The surface that this binder covered on its target, an acylphosphatase from Gammaproteobacteria, ran along one face of a helix. It began at a glycine-rich loop, passed an arginine, a tyrosine and a pair of histidines, and ended at a leucine and a lysine, with a strand and further loops along its edges. The binder was a 65-residue miniprotein that laid two helices across this face.

Target sequence: MTQICQKVIVKGMVQGVGFRYHTCHEGLKLGLTGYAKNLYDGSVEVVACGDKGRVEALCEWLTQGPRTATVDSVTEEPCEQNTMYSGFEIR

Starting binder: MSEEQRERKRREFEENRREFVDTMGELTEEVIEKRRNGTLTDTDISIYLRLFLAFVKEFERIANQ

Predicted starting complex, target first:
Amino acid sequence: MTQICQKVIVKGMVQGVGFRYHTCHEGLKLGLTGYAKNLYDGSVEVVACGDKGRVEALCEWLTQGPRTATVDSVTEEPCEQNTMYSGFEIR
Amino acid sequence: MSEEQRERKRREFEENRREFVDTMGELTEEVIEKRRNGTLTDTDISIYLRLFLAFVKEFERIANQ
Repeated sequence: MTQICQKVIVKGMVQGVGFRYHTCHEGLKLGLTGYAKNLYDGSVEVVACGDKGRVEALCEWLTQGPRTATVDSVTEEPCEQNTMYSGFEIR
Repeated sequence: MSEEQRERKRREFEENRREFVDTMGELTEEVIEKRRNGTLTDTDISIYLRLFLAFVKEFERIANQ
């Protein structure tokens, strides 16, 4: 069992369409911690920490998102591995 | 607070309210169905409550910005 943290930037029509909350819901169902945060450029920053396989499952889900969103890209970015989150937050 | 900041805050609050109603409505329907068919778990309830709390925290953040 391998614990990792992954940060991704999700671009598309992803703000104001429930994307952060559906991401939080999927993350909680997968037992992950982290957050989904609206960025000023219209993208959403997602950090997910937990079991490697489950983090990968969330990232795969993010390529589609909820029916209300249109996801154009999901791009990985460097993530601090020493940060602890108590739950999955909306930011 | 400038007028621009006040309007942005109002828009954010309205967007979060719409997201709250839509998301929690869907989740509530799922909980009701699971209760009817006997599949509702403590984990389902925990997820429901944590997501509700996430909405409460976001409303507070918007109100305090």

All structures and binding outcomes described here came from computation, not from experiment. Each candidate was made from the running best, initially the starting binder, and its swaps were carried forward only if it ranked higher.

The first candidate carried L51V, in the binder's second helix, where leucine had rested against target C24 and H25. Predicted affinity after the swap stood far above that of the starting binder, and V51 was kept. The valine touched only target H25, while binder T23 and E26, on the first helix, gained contacts with target H22. The shorter side chain probably let that helix settle more closely onto the target.

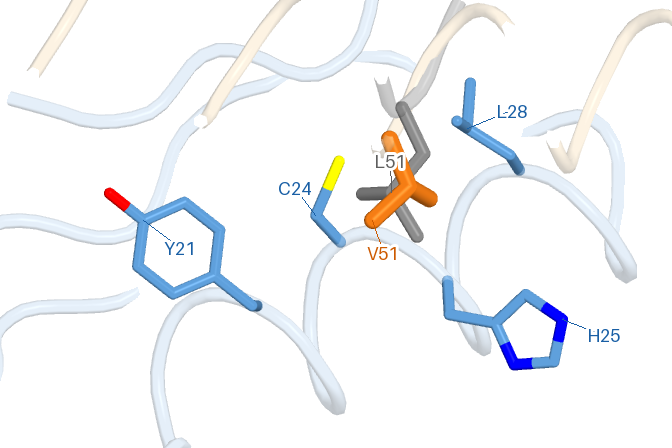
L51V beside target Y21, C24, H25 and L28, with the old side chain gray, the new one orange and target residues blue. Dashes in these pictures mark polar contacts in a single prediction; some don't hold up in repeat predictions, and the text doesn't count them.

E19R replaced a first-helix glutamate that lay against target G16, V17, G18 and Y21, hydrogen-bonded to the G18 backbone and formed a salt bridge with target R20. Under this swap, computed affinity fell sharply. No reliable bound arrangement emerged, so the new contacts were unknown. A positive charge would be expected to suit neither the loop's backbone NH groups nor the nearby arginine.

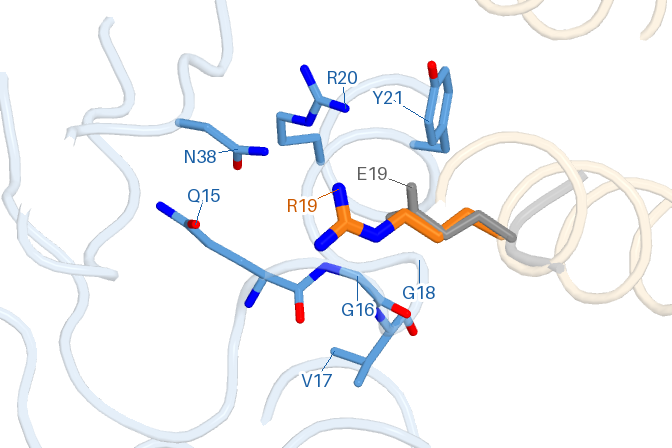
E19R, laid onto the earlier design's pose, near target G16, V17, G18, R20 and Y21.

E19L put a hydrophobic side chain in place of the same loop-binding glutamate. Built into the running best, it was predicted to loosen binding greatly. Leucine touched only target V17; binder E15 also lost its contact with target G16, and binder E58 its salt bridge to target R20. Merely avoiding positive charge was not enough, which suggested that the carboxylate itself anchored this end of the interface.

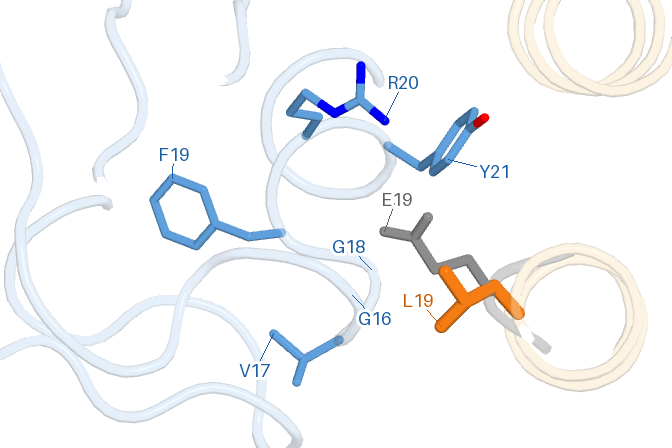
E19L with the target stretch from G16 to Y21.

N16D altered a first-helix asparagine that hydrogen-bonded to target Y21. Modelled affinity afterwards stood far below that of the running best. The aspartate gave up that bond and paired with target R20. An exposed salt bridge apparently did not repay the loss of the neutral amide, perhaps because binder E19 and E58 already served that arginine.

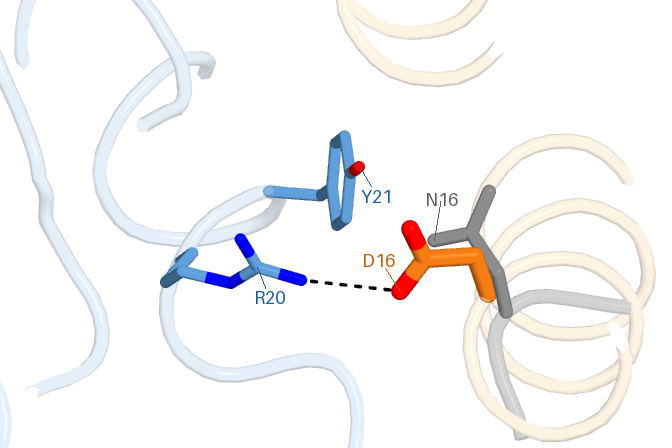
N16D with target R20 and Y21.

I47L/R50S changed two residues of the second helix: I47 had leaned on target L28 and K29, and R50 on target L28. With both swaps, expected affinity went down steeply. L47 kept the same partners, whereas S50 only grazed target L28. Losing the arginine's long aliphatic stem may have uncovered that leucine, although the effects of the two swaps could not be separated.

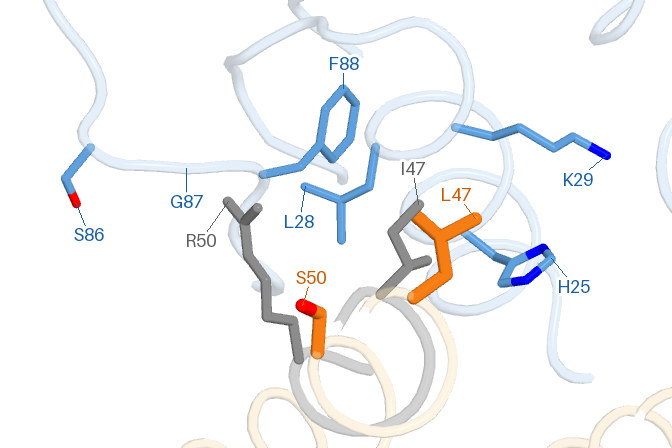
I47L/R50S with target H25, L28, K29 and F88.

E15N/V51F involved both helices, at a glutamate that touched target G16 and the valine that touched target H25. Together the swaps loosened predicted binding by a wide margin. N15 made no lasting contact, while F51 spread over target Y21, C24 and H25. The ring may have been too bulky for a close fit, but the lost loop contact could also have contributed.

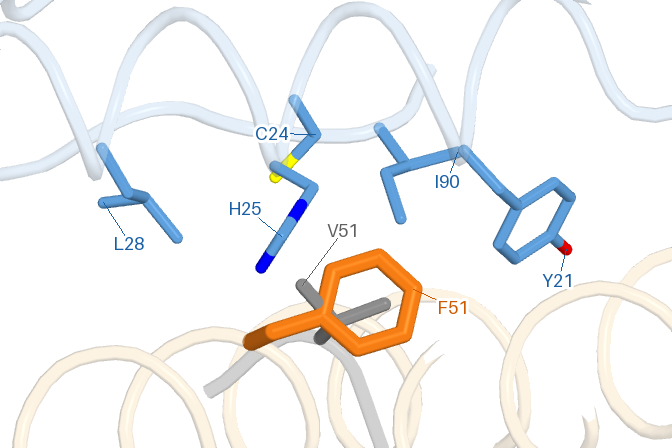
V51F, from E15N/V51F, with target Y21, C24, H25, L28 and I90.

T43R lengthened a second-helix residue that had no steady contact with the target. Computed affinity after this swap stood above that of the running best, and R43 was carried forward with V51. The arginine hydrogen-bonded to the backbone of target L28 and K29. Carbonyls at the end of a helix often lack partners, and a long, positively charged donor was probably well placed to reach them.

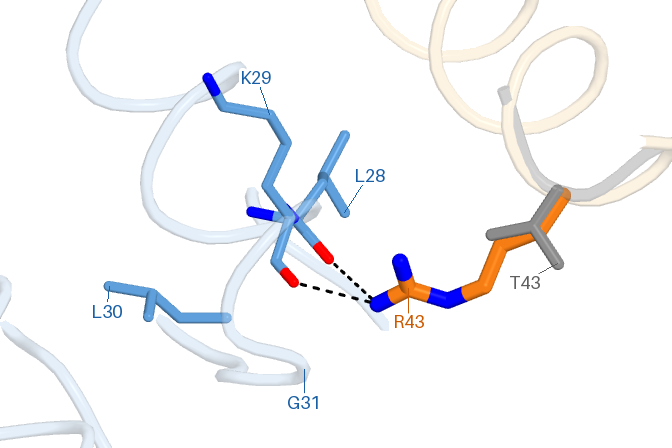
T43R with target L28, K29, L30 and G31.

I47V removed one carbon from the binder isoleucine that lay against target L28 and K29. Under this swap, predicted affinity went down. Valine still met target L28 but no longer K29, suggesting that the position needed enough length to span both.

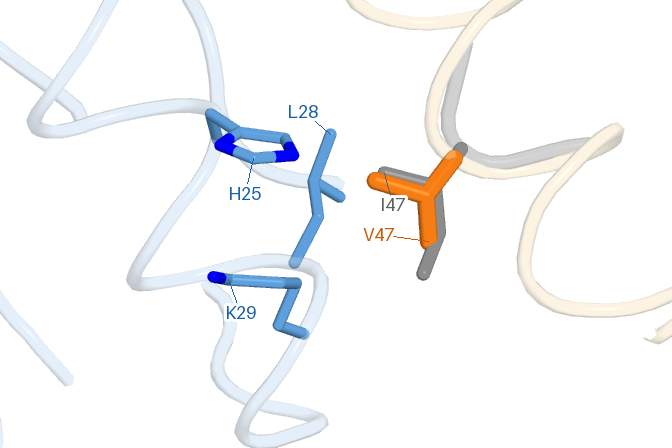
I47V with target H25, L28 and K29.

T23S took the methyl group from a first-helix threonine that rested on target H22. Introduced into the running best, it weakened modelled binding considerably. Serine stayed against that histidine and even hydrogen-bonded to it, so the contacts alone did not explain the result. The methyl group may have filled space that a polar bond could not make up for.

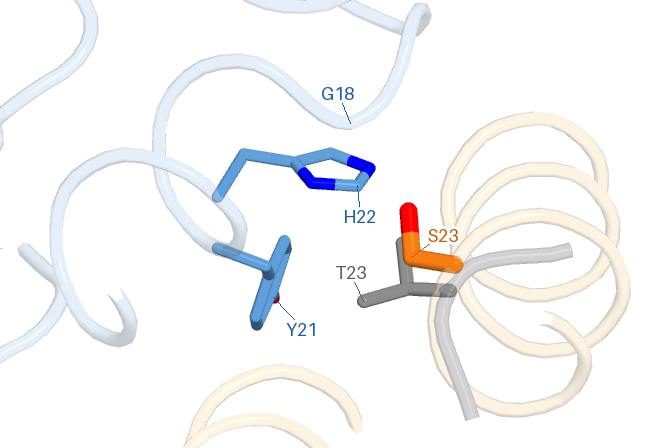
T23S with target G18, Y21 and H22.

V51L restored the original leucine in place of the valine on target H25, now with binder R43 present. Predicted affinity stood far below that of the running best. Leucine reached target C24, H25 and L28, but binder T23 came away from target H22, binder L27 from target H25, and binder R43 from the backbone of target L28. The larger residue seemed to act as a wedge, gaining contacts at the expense of others.

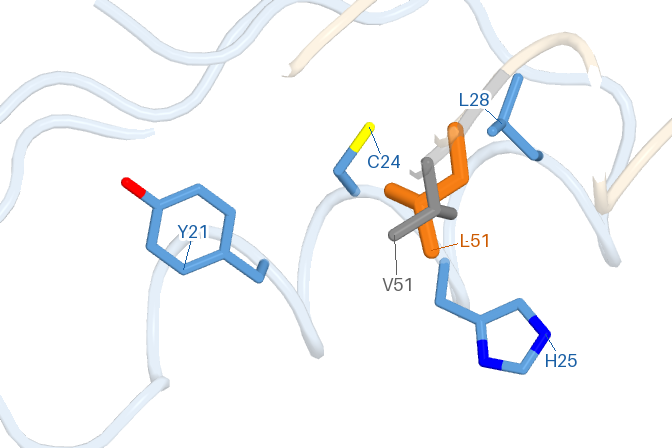
V51L with target Y21, C24, H25 and L28.

L27I exchanged a first-helix leucine, in contact with target H25, for its isomer. Computed affinity for the target declined. Isoleucine touched the same histidine, leaving no lost contact to blame. Branching next to the backbone may have fitted the ring, or the binder's own helix, less well.

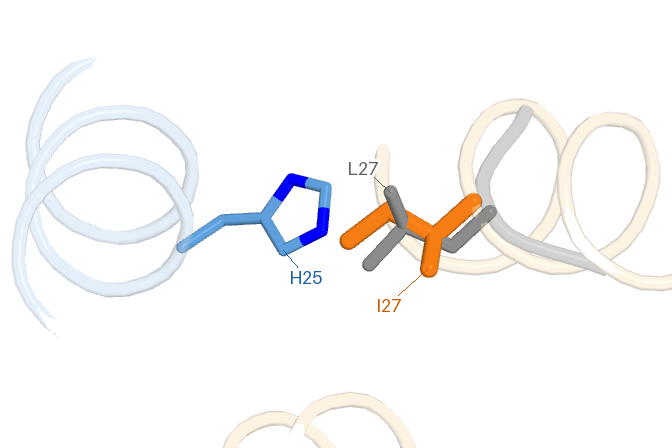
L27I with target H25.

L27T put a smaller, polar residue at the same site beside target H25. This swap was predicted to loosen binding greatly. Threonine held no persistent contact with the target. Taken with the isoleucine result, this suggested that both hydrophobic reach and shape mattered at binder position 27.

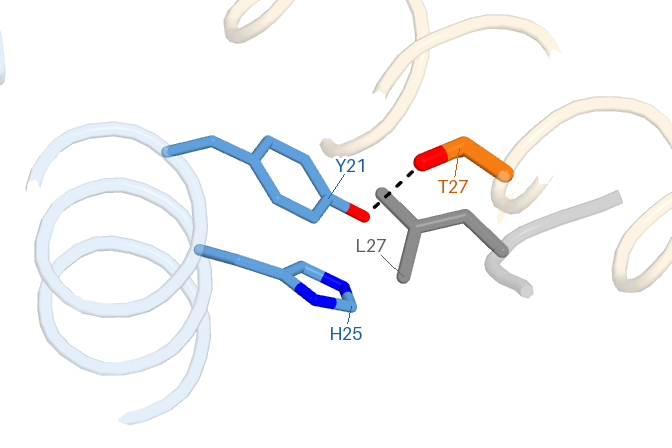
L27T with target Y21 and H25.

N16L/I47M replaced the asparagine bonded to target Y21 and the isoleucine spanning target L28 and K29. Expected affinity after the pair stood below that of the running best. Methionine kept both partners, but L16 only brushed the tyrosine. Binder E19 also lost touch with target Y21, and binder E58 lost its salt bridge to target R20. Disruption around the tyrosine was a plausible cause, though neither swap was tested alone.

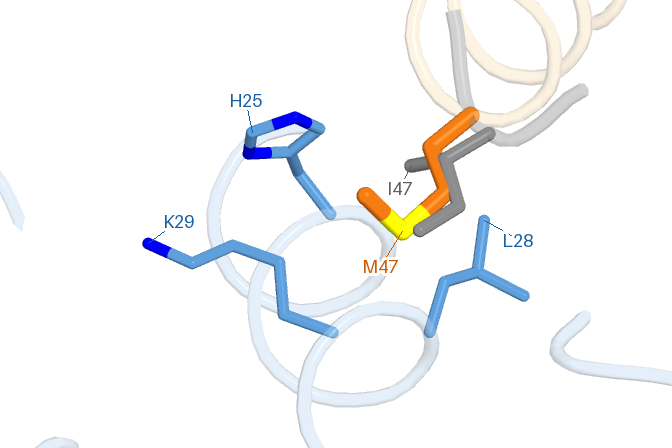
I47M, from N16L/I47M, with target H25, L28 and K29.

E26K/V51F reversed the charge of a first-helix glutamate hydrogen-bonded to target H22 and enlarged the valine on target H25. Under these swaps, modelled affinity dropped sharply. K26 left the histidine and only skimmed target T68, while F51 met target Y21, C24, H25 and L28. Binder K57 gained a salt bridge to target E89, but binder R43 lost its bond to target L28 and binder A54 its contact with target Y21. This again fitted crowding at position 51, without excluding a cost from the lysine.

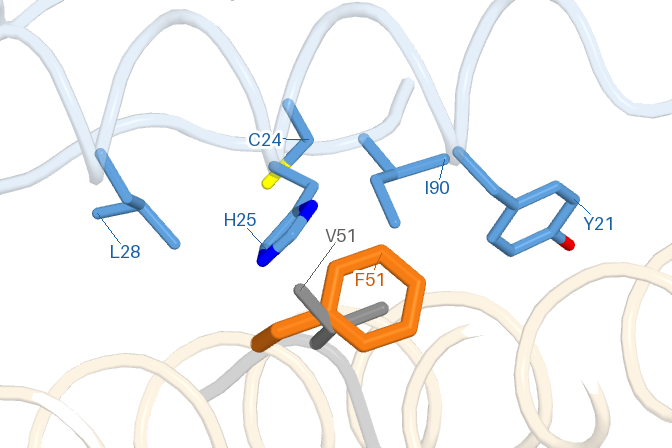
V51F, from E26K/V51F, with target Y21, C24, H25, L28 and I90.

E58D shortened a second-helix glutamate that formed a salt bridge with target R20 and lay against target Y21 and I90. Placed in the running best, it loosened computed binding substantially. Aspartate kept the salt bridge and the isoleucine contact, but both it and binder A54 lost the tyrosine, and binder R61 came close to the like-charged target R20. The glutamate's length apparently mattered in addition to its charge.

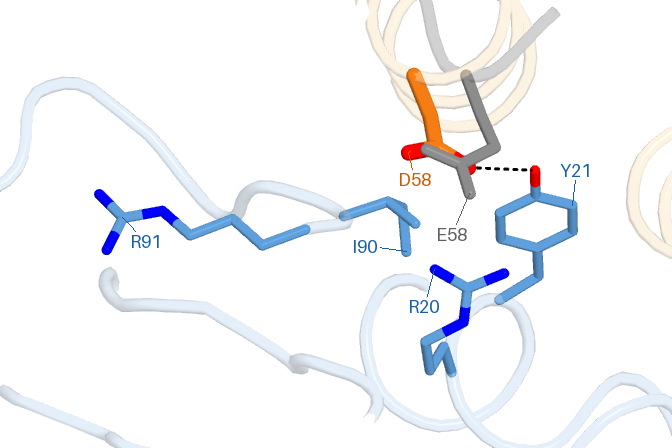
E58D with target R20, Y21, I90 and R91.

E26D/E30N shortened two first-helix residues: E26 had hydrogen-bonded to target H22, and E30 had made only glancing contact with target H25. Predicted affinity afterwards stood below that of the running best. D26 scarcely reached its histidine, and N30 had no steady partner. Lost reach was a likely reason, at either position or both.

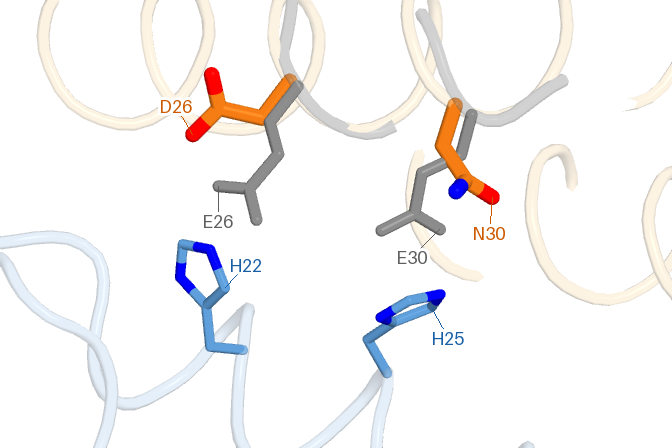
E26D/E30N with target H22 and H25.

D22E/T23V changed neighbours in the first helix, an aspartate without a stable target contact and the threonine resting on target H22. Under this pair, predicted affinity went up, and both swaps were kept. Binder E22 hydrogen-bonded to target H22 and touched target T68, while binder V23 nestled against target G18, Y21 and H22. The longer acid and the fully nonpolar branch could each have helped, and their shares remained unresolved.

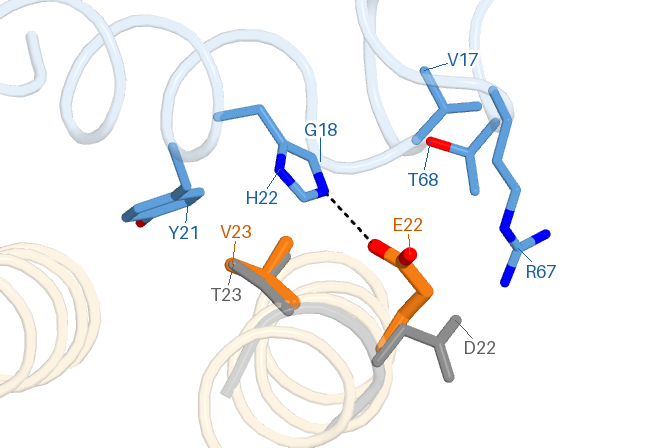
D22E/T23V with target G18, Y21, H22 and T68.

That candidate was the best of the series. It combined D22E/T23V/T43R/L51V, ranked far above the starting binder in predicted affinity, and had a confidently modelled interface.

Final binder: MSEEQRERKRREFEENRREFVEVMGELTEEVIEKRRNGTLTDRDISIYLRVFLAFVKEFERIANQ

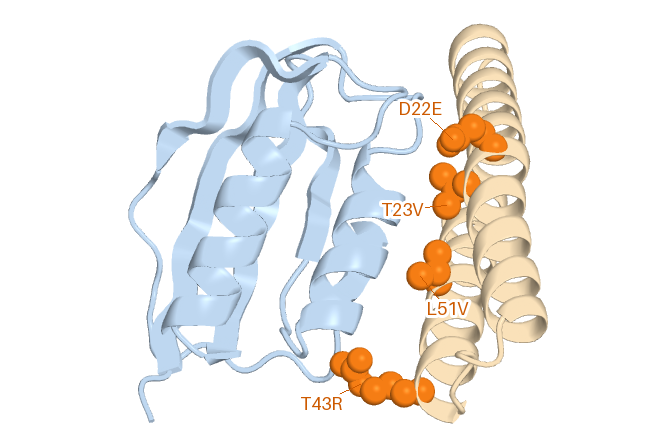
The whole final complex, with the target pale blue, the binder pale orange and the side chains that differ from the start as orange spheres.

At the loop end of this target's helix, the predictions favored precisely placed polar groups: a glutamate at binder position 19 to meet the backbone of target V17 and G18, a neutral asparagine at 16 to bond with target Y21, and a glutamate at 58 long enough to engage both target R20 and Y21. Binder A54 and F55 also lay against that tyrosine, though neither was varied. Along the middle of the helix, they favored nonpolar side chains of closely matched size, with valine at binder position 51 and leucine at 27 against target H25. Beside target H22, they favored valine at binder position 23 together with glutamate at 22. At the far end, they favored isoleucine at binder position 47 across target L28 and K29, with binder R50 retained alongside, and an arginine at 43 to reach the target backbone.

The predictions disfavored a positive or hydrophobic residue at binder position 19, an acid at 16, shorter side chains at 23, 27, 47 and 58, and bulk beyond valine at 51. A new salt bridge or a broader local contact was no assurance of better predicted binding; the side chains favored were those that appeared to reach their partners while leaving both binder helices seated on the target.